Substitutions in a nanobody designed against ribonuclease VapC

The target is ribonuclease VapC from Gemmatimonadota: MIVYAESSAVLAWLLGEARGDEVAQALGGAERIVASDLTLVECERVLIRAWSSGLLSEAARADQGAHLSRAAARWTILTLDEAVTERARRPFPLEPVRTLDALHLACALVARSAAPDVAVLSLDQHVLENATRLGFEVLP

The starting nanobody, numbered sequentially rather than by an antibody scheme, is: QVQLVESGGGLVQAGGSLRLSCAASGFTVSFVSMYWYRQAPGKEREWVAAIRLIGGKKEYADSVKGRFTISRDNAKNTVYLQMNSLKPEDTAVYYCYVNRFGQYWGQGTQVTVSA

Computed backbone of the complex, before any changes:
């Protein structure tokens, strides 16, 4: 099964949050992991904010960034190209949808156009509900 | 290569205390969230405590709150579980856990609490 990893899931896994173990199991069970440039940017921005707020050391921020980069080197990373942005500009089944969530859902749809067996991995309930309505299997 | 080695288990009377240690190698304990789990005979492994990466937040299962304390010593690259006011139901194998480029478990250390 191919898995599109949305940022909330990747963050929980990367940061070791409460549900990170469920995400790790889903990532480990996937034949291929797909994410996007948006995923990488969102994760790095969270690390930067934690550091600037005094909640994360510079060394830990750098290590977590390297961890993400190493994992992502083994993933398929979608760019936010015209196919993605055009789809994100149209409605989703359960509006309103936040702009970043719309971009993630559009990335998942683009991934499914290239591979028929794509699941959406997210910890964001509104993303999961829209993904279900779009016909995706959802994870964890 | 990531390795976790637990120690400090043993036999203790109810009401007593033990301190478990998890010596880590292959990564720095302050750069990840670290966890303690336990598994009693015939039961599923259950989460006990965590020390989170962001802010060093400490979290505990309801069954151990107020009795157990997780901590770490960055100089020794070691995570601890201080267990006070132990009960017979705390009897289990205790495991240290980390998710860093994969899921890694220690070998476990036996804690036995007698009445």
């Amino acid at each position: 099964m191919i898995v599109y990893a949305e940022s909330s899931a990747v963050l929980a896994w990367l940061l070791g949050e409460a549900r990170g173990d469920e995400v790790a199991q889903a990532l480990g069970g996937a034949e291929r992991i797909v994410a996007s440039d948006l995923t990488l940017v969102e994760c790095e921005r969270v690390l930067i904010r934690a550091w600037s707020s005094g909640l994360l050391s510079e060394a830990a921020r750098a290590d977590q960034g390297a961890h993400l980069s190493r994992a992502a080197a083994r993933w398929t990373i979608l760019t936010l190209d015209e196919a993605v942005t055009e789809r994100a500009r149209r409605p989703f089944p359960l509006e309103p949808v936040r702009t970043l969530d719309a971009l993630h859902l559009a990335c998942a749809l683009v991934a499914r156009s290239a591979a028929p067996d794509v699941a959406v991995l997210s910890l964001d309930q509104h993303v999961l509900e829209n993904a279900t309505r779009l016909g995706f299997e959802v994870l964890p | 290569q990531v390795q976790l080695v637990e120690s400090g288990g043993g036999l203790v009377q109810a009401g007593g205390s033990l301190r478990l240690s998890c010596a880590a190698s292959g990564f720095t304990v302050s750069f990840v969230s670290m966890y303690w789990y336990r598994q009693a005979p015939g039961k599923e492994r259950e989460w006990v405590a965590a020390i989170r990466l962001i802010g060093g937040k400490k979290e505990y299962a309801d069954s151990v709150k107020g009795r157990f304390t997780i901590s770490r010593d960055n100089a020794k690259n070691t995570v601890y579980l201080q267990m006070n006011s132990l009960k017979p139901e705390d009897t289990a194998v205790y495991y240290c856990y980390v998710n860093r480029f994969g899921q890694y478990w220690g070998q476990g250390t036996q804690v036995t609490v007698s009445a």

All structures and binding effects here are computed, and would need experiments to confirm them.

In this nanobody, S33R in CDR1 is predicted to reduce binding sharply. The serine sits against target G16 and hydrogen bonds to the backbone of L15 and G16. With arginine the complex cannot be modelled reliably, probably because so long a side chain has no room this close to the target's main chain.

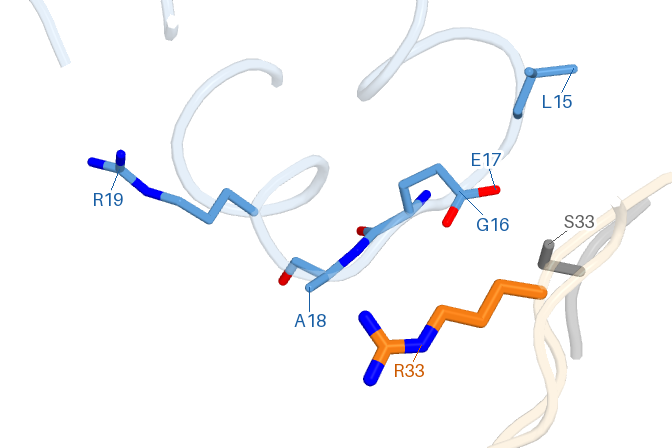
S33R, with the old side chain gray, the new one orange, and target residues L15 to R19 blue. Only one of the repeated predictions is pictured each time, with dashes for its possible hydrogen bonds; the text counts only contacts that most of the models share.

The predicted effect of G55P, in CDR2, is detrimental. The glycine makes a main-chain hydrogen bond with target L55, and the variant has no dependable binding mode. Proline lacks an amide hydrogen and restricts the backbone, either of which could spoil that pairing.

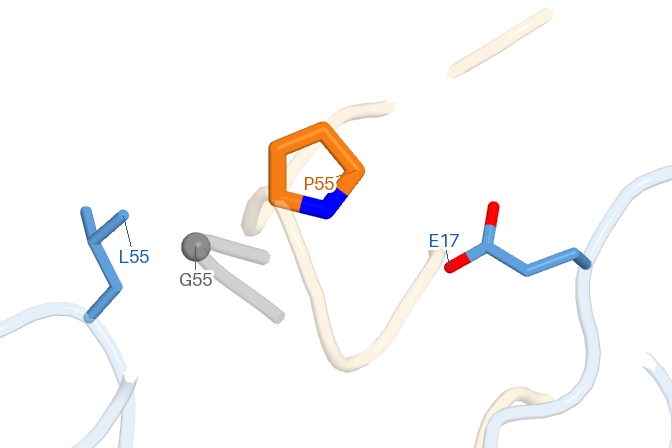
G55P overlaid on the parent's pose, near target E17 and L55.

For F101L, in CDR3, the computed binding is essentially unchanged. Phenylalanine lies against target H67 and R70, whereas leucine touches W13 and H67, and nanobody S33 eases off target G16. It looks like an even trade, and the parent sequence stays.

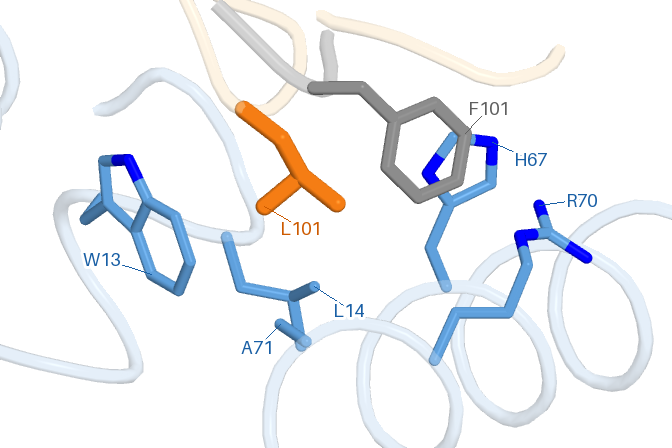
F101L among target W13, H67 and R70.

The L53F variant is predicted to fall far short of the parent sequence. This CDR2 leucine rests on target L56 and Q64, and phenylalanine leaves the nanobody without a convincing placement. The rigid ring is presumably too bulky for the space.

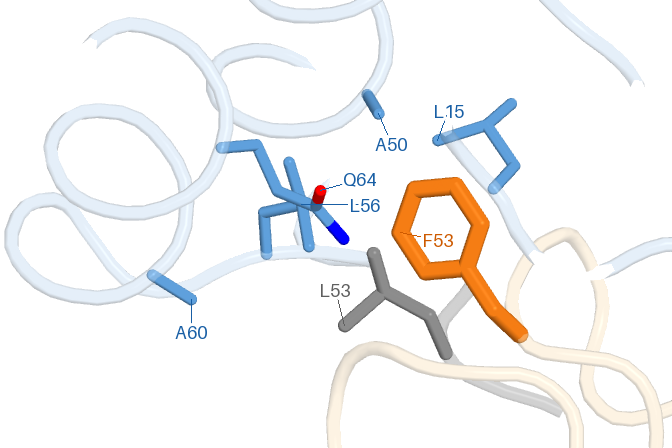
L53F beside target L15, L56 and Q64.

In CDR3, N99V does not appreciably alter predicted binding. Asparagine only grazes target W13, G20 and A24. Valine settles against A24, but nanobody Y97 loses its hydrogen bond to target D21, perhaps offsetting the gain. The substitution is not kept.

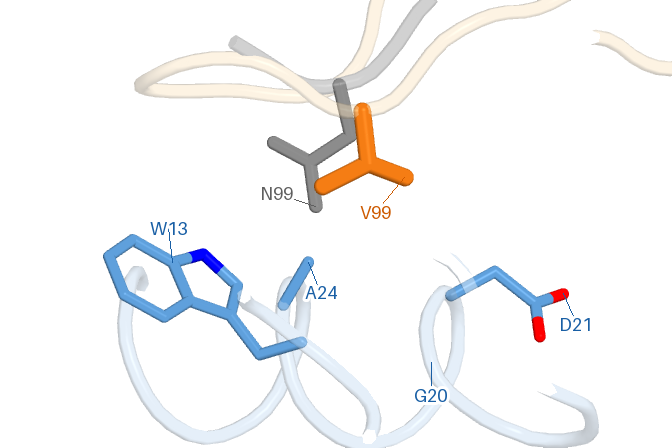
N99V with target W13, G20, D21 and A24.

The combined effect of R52F and G55S in CDR2 and Y97K in CDR3 is predicted to be strongly detrimental. In the parent sequence these residues hydrogen bond to the target's G16 backbone, L55 backbone and D21, respectively. No trustworthy complex emerges for the variant, and the damage cannot be assigned to any one substitution.

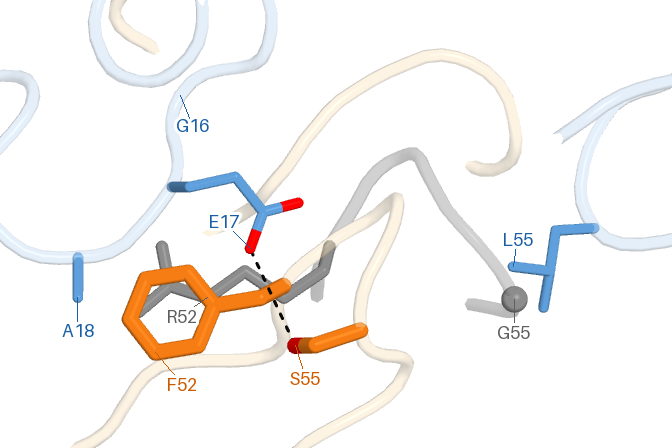
R52F and G55S near target G16, E17 and L55.

For S33G, the computed change is a large decrease in binding. Glycine removes the hydroxyl available to the target backbone at L15 and G16, and the nanobody's position becomes uncertain. Since arginine also fares badly, the site seems to need a side chain that is both small and able to hydrogen bond.

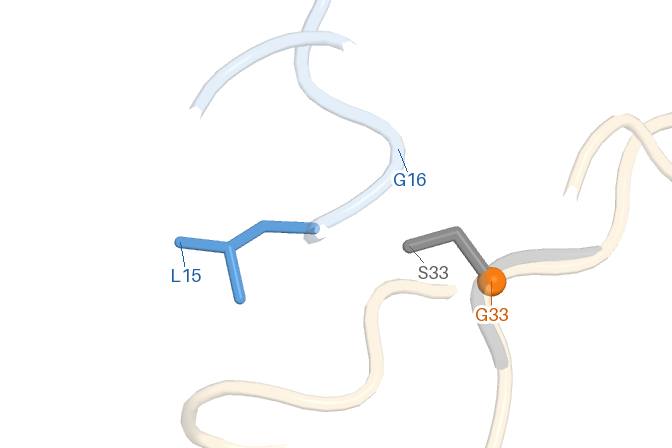
S33G overlaid on the parent's pose, beside target L15 and G16.

The Y97I variant's predicted binding parallels that of the parent sequence, which is retained. Isoleucine gives up the tyrosine's hydrogen bond and packing with target D21. Nanobody Y35 gains a bond to the target's A18 backbone, while nanobody S33, R52 and F101 each lose some contact. The tyrosine's hold on D21 appears dispensable.

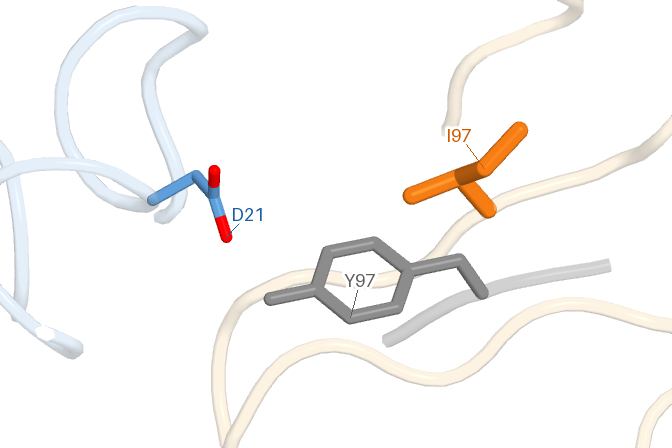
Y97I and target D21.

In this nanobody, N99L boosts predicted binding and joins the parent sequence. Where asparagine merely brushed the surface, leucine lies against target W13, G16 and G20. Its longer hydrophobic reach may explain why it helps when valine does not. The gain comes even though nanobody R52 loses its bond to target G16 and nanobody Y97 loosens from target D21.

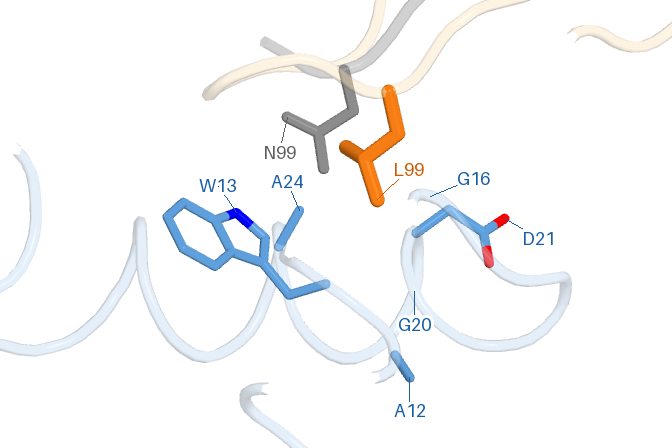
N99L among target W13, G16, G20 and A24.

The effect of F101M on modelled binding is favorable, and it too is carried forward. Phenylalanine now touches target W13, H67, R70 and A71; methionine keeps all but R70 and adds a hydrogen bond from its backbone to W13. A flexible, unbranched side chain may let the loop seat better than a ring or leucine does, though leucine was tried in a different background.

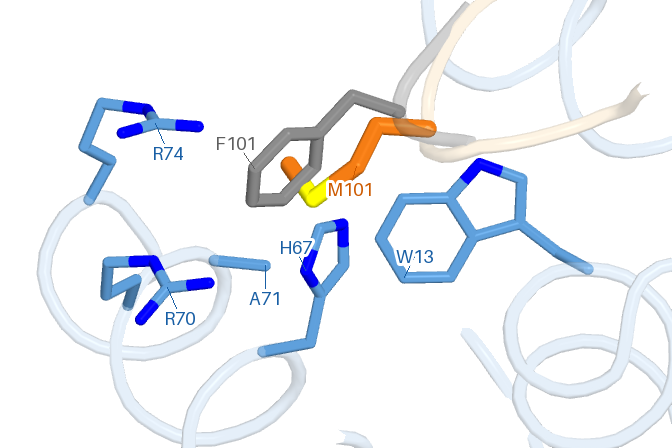
F101M with target W13, H67, R70 and A71.

For V32A with Y35H, both in CDR1, the computed change is negligible, so the pair is not adopted. Valine scarcely reaches target Q64 and alanine makes no lasting contact, while histidine preserves the tyrosine's bond to the target's G16 backbone. Nanobody S33 gains contact with G16, and nanobody L99 and Q103 with target A24, to no evident benefit.

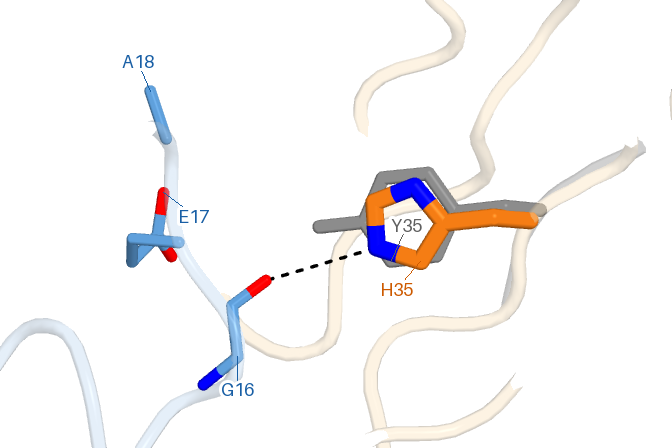
Y35H beside target G16, E17 and A18.

The I54F variant is predicted to underperform the parent sequence by a wide margin. This CDR2 isoleucine nestles among target L15, A50 and L55, and with phenylalanine no binding mode is well defined. As at position 53, shape seems to matter as well as hydrophobicity.

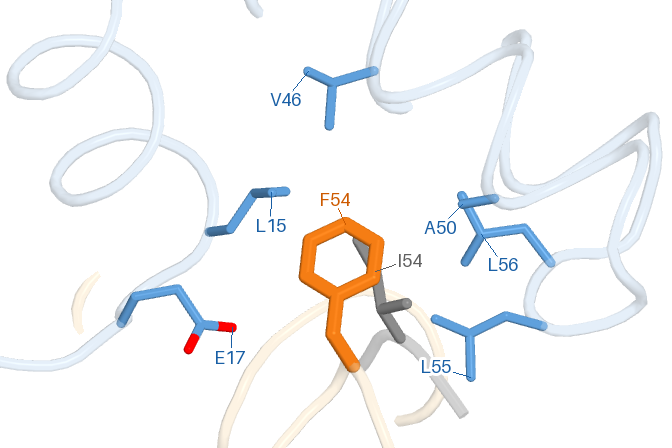
I54F among target L15, V46, A50 and L55.

Next door, L53V leaves predicted binding about where it was and is not taken up here. Valine exchanges the leucine's contacts with target L56 and Q64 for L15. The position apparently accepts a smaller aliphatic residue far more readily than a ring.

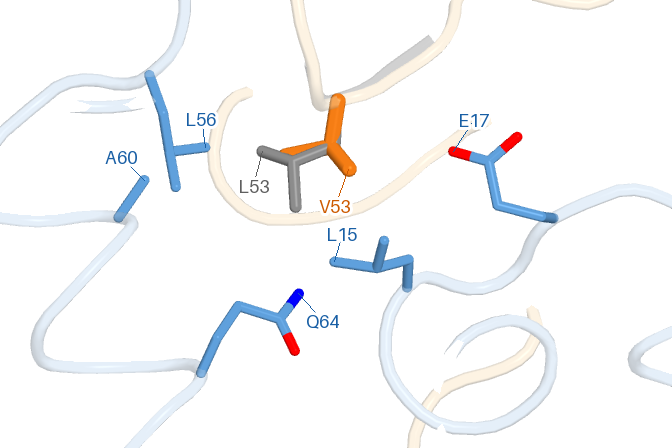
L53V with target L15, L56 and Q64.

The effect of Y97R on computed binding is unfavorable. The tyrosine by now only skims target D21, whereas arginine lies against it and forms a salt bridge. However, nanobody L99 loses contact with target W13. That loss, or the cost of desolvating the charges, may outweigh the ion pair.

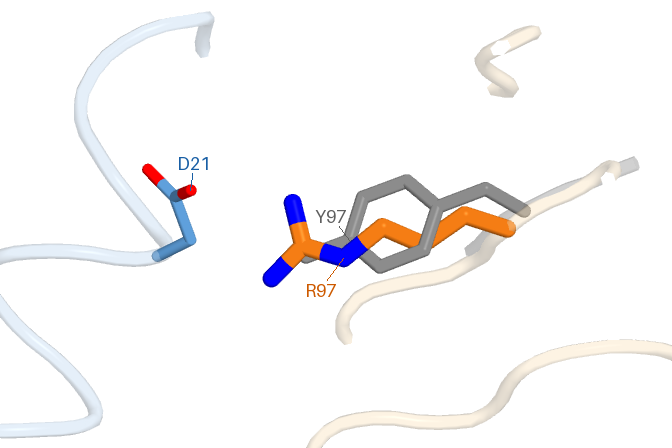
Y97R and target D21.

For F31Y in CDR1, together with Y35H and L53V, the prediction is an increase in binding, and all three enter the parent sequence. Y31 keeps the phenylalanine's contacts with target A59, A60 and D63 and its backbone bond to Q64. H35 still bonds to target G16 and now touches A18, and V53 again meets target L15. Elsewhere, nanobody S33 gains a main-chain bond with L15 and Y97 regains target D21, while M101 loses its bond to target W13. Y35H and L53V appeared earlier in neutral variants, but F31Y is untested alone, so the credit belongs to the combination.

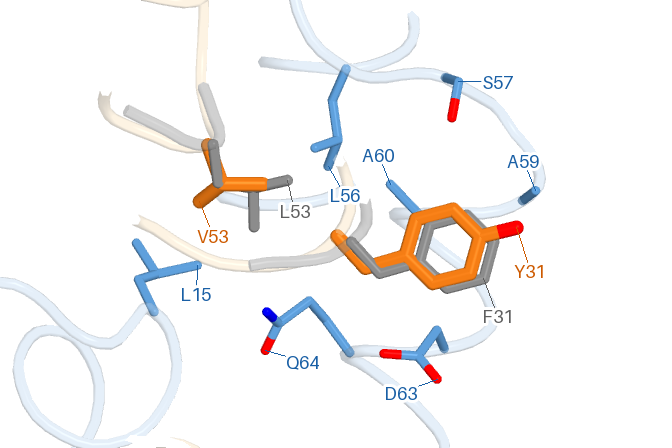
F31Y and L53V with target L15, A59, A60, D63 and Q64.

The variant carrying S30P and G55D is expected to bind far more weakly than the parent sequence. S30, in CDR1, has only glancing contact with target A60, while G55 pairs with the backbone of target L55. The variant cannot be placed with confidence. The earlier G55P result casts suspicion on losing the glycine, but the proline at 30 could also be responsible.

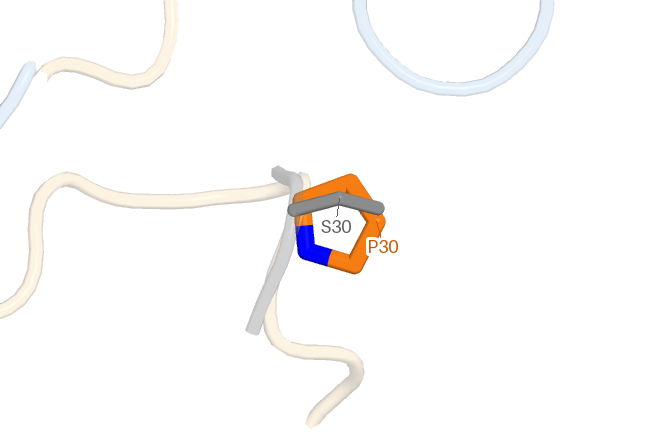
S30P overlaid on the parent's pose, with no target residue close enough to draw.

Together, V32A and Y97P boost predicted binding and are carried forward. Alanine keeps only a faint touch on target L15, and proline abandons target D21. Around them, nanobody S33 and R100 gain contact with target E17 and L14, respectively, and M101 makes a main-chain bond with target W13. Against that, S33 loses its side-chain bond to L15, and L99 leaves target W13 and G20. The benefit is probably indirect, through reseating of the loops, and neither substitution can claim it alone.

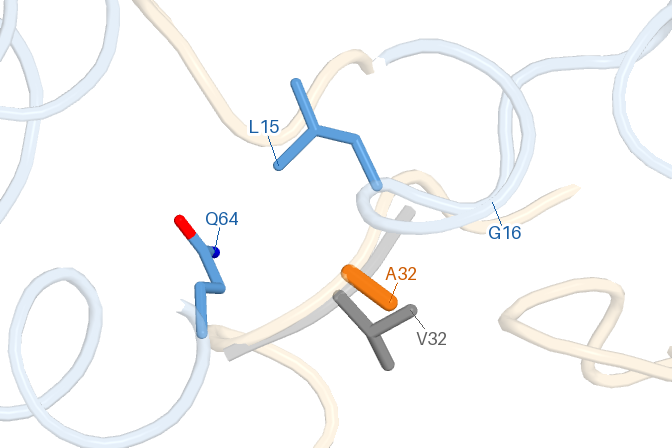
V32A near target L15, G16 and Q64.

The Y31H variant underperforms the parent sequence in predicted binding. Histidine retains the contacts with target A59, A60, D63 and Q64 and even adds a hydrogen bond to D63, so the contacts do not explain the decline. A larger, less polar ring may simply cover this helix better.

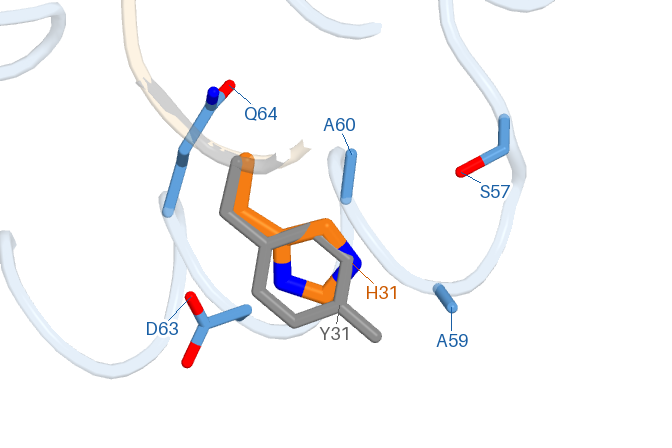
Y31H beside target A59, A60, D63 and Q64.

The best design overall carries F31Y, V32A, Y35H, L53V, Y97P, N99L and F101M. Its interface is modelled with confidence, and it is predicted to bind far better than the starting nanobody.

Its sequence is: QVQLVESGGGLVQAGGSLRLSCAASGFTVSYASMHWYRQAPGKEREWVAAIRVIGGKKEYADSVKGRFTISRDNAKNTVYLQMNSLKPEDTAVYYCPVLRMGQYWGQGTQVTVSA

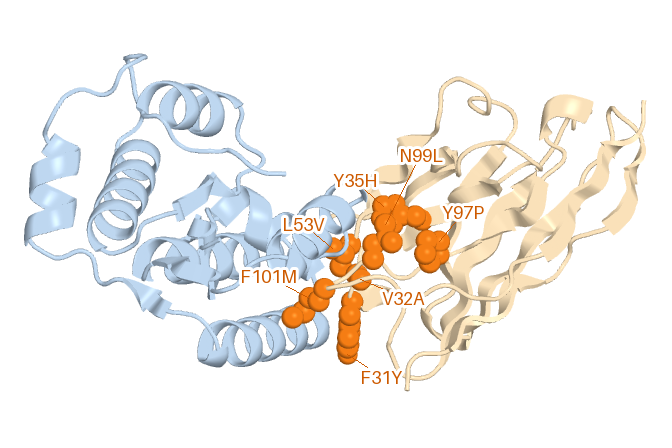
The final complex, with the target pale blue, the nanobody pale orange and the substituted side chains as orange spheres.

The predictions favor a binder that hydrogen bonds closely along target L15 to E17. In the final model, nanobody S33 bonds to L15 and E17, H35 bonds to G16, and R52 forms a salt bridge with E17. In CDR2 they favor aliphatic residues, valine or leucine at 53 and isoleucine at 54, for the target's hydrophobic patch around L15, A50 and L55, with glycine at 55 for backbone pairing. Tyrosine or phenylalanine at nanobody position 31 suits the target helix from A59 to Q64, where nanobody R100 also pairs with D63. In CDR3, leucine at 99 and methionine at 101 each bring a predicted gain as single substitutions, ending against target G16 and against W13, L14 and H67, respectively. Position 97 need not touch the target, whose D21 is finally met by nanobody Q103.

The predictions disfavor phenylalanine at nanobody positions 53 and 54, arginine or glycine at 33, histidine at 31, arginine at 97, and every tested variant that replaces G55. An added salt bridge or hydrogen bond is not, by itself, a reason to expect tighter binding to this target.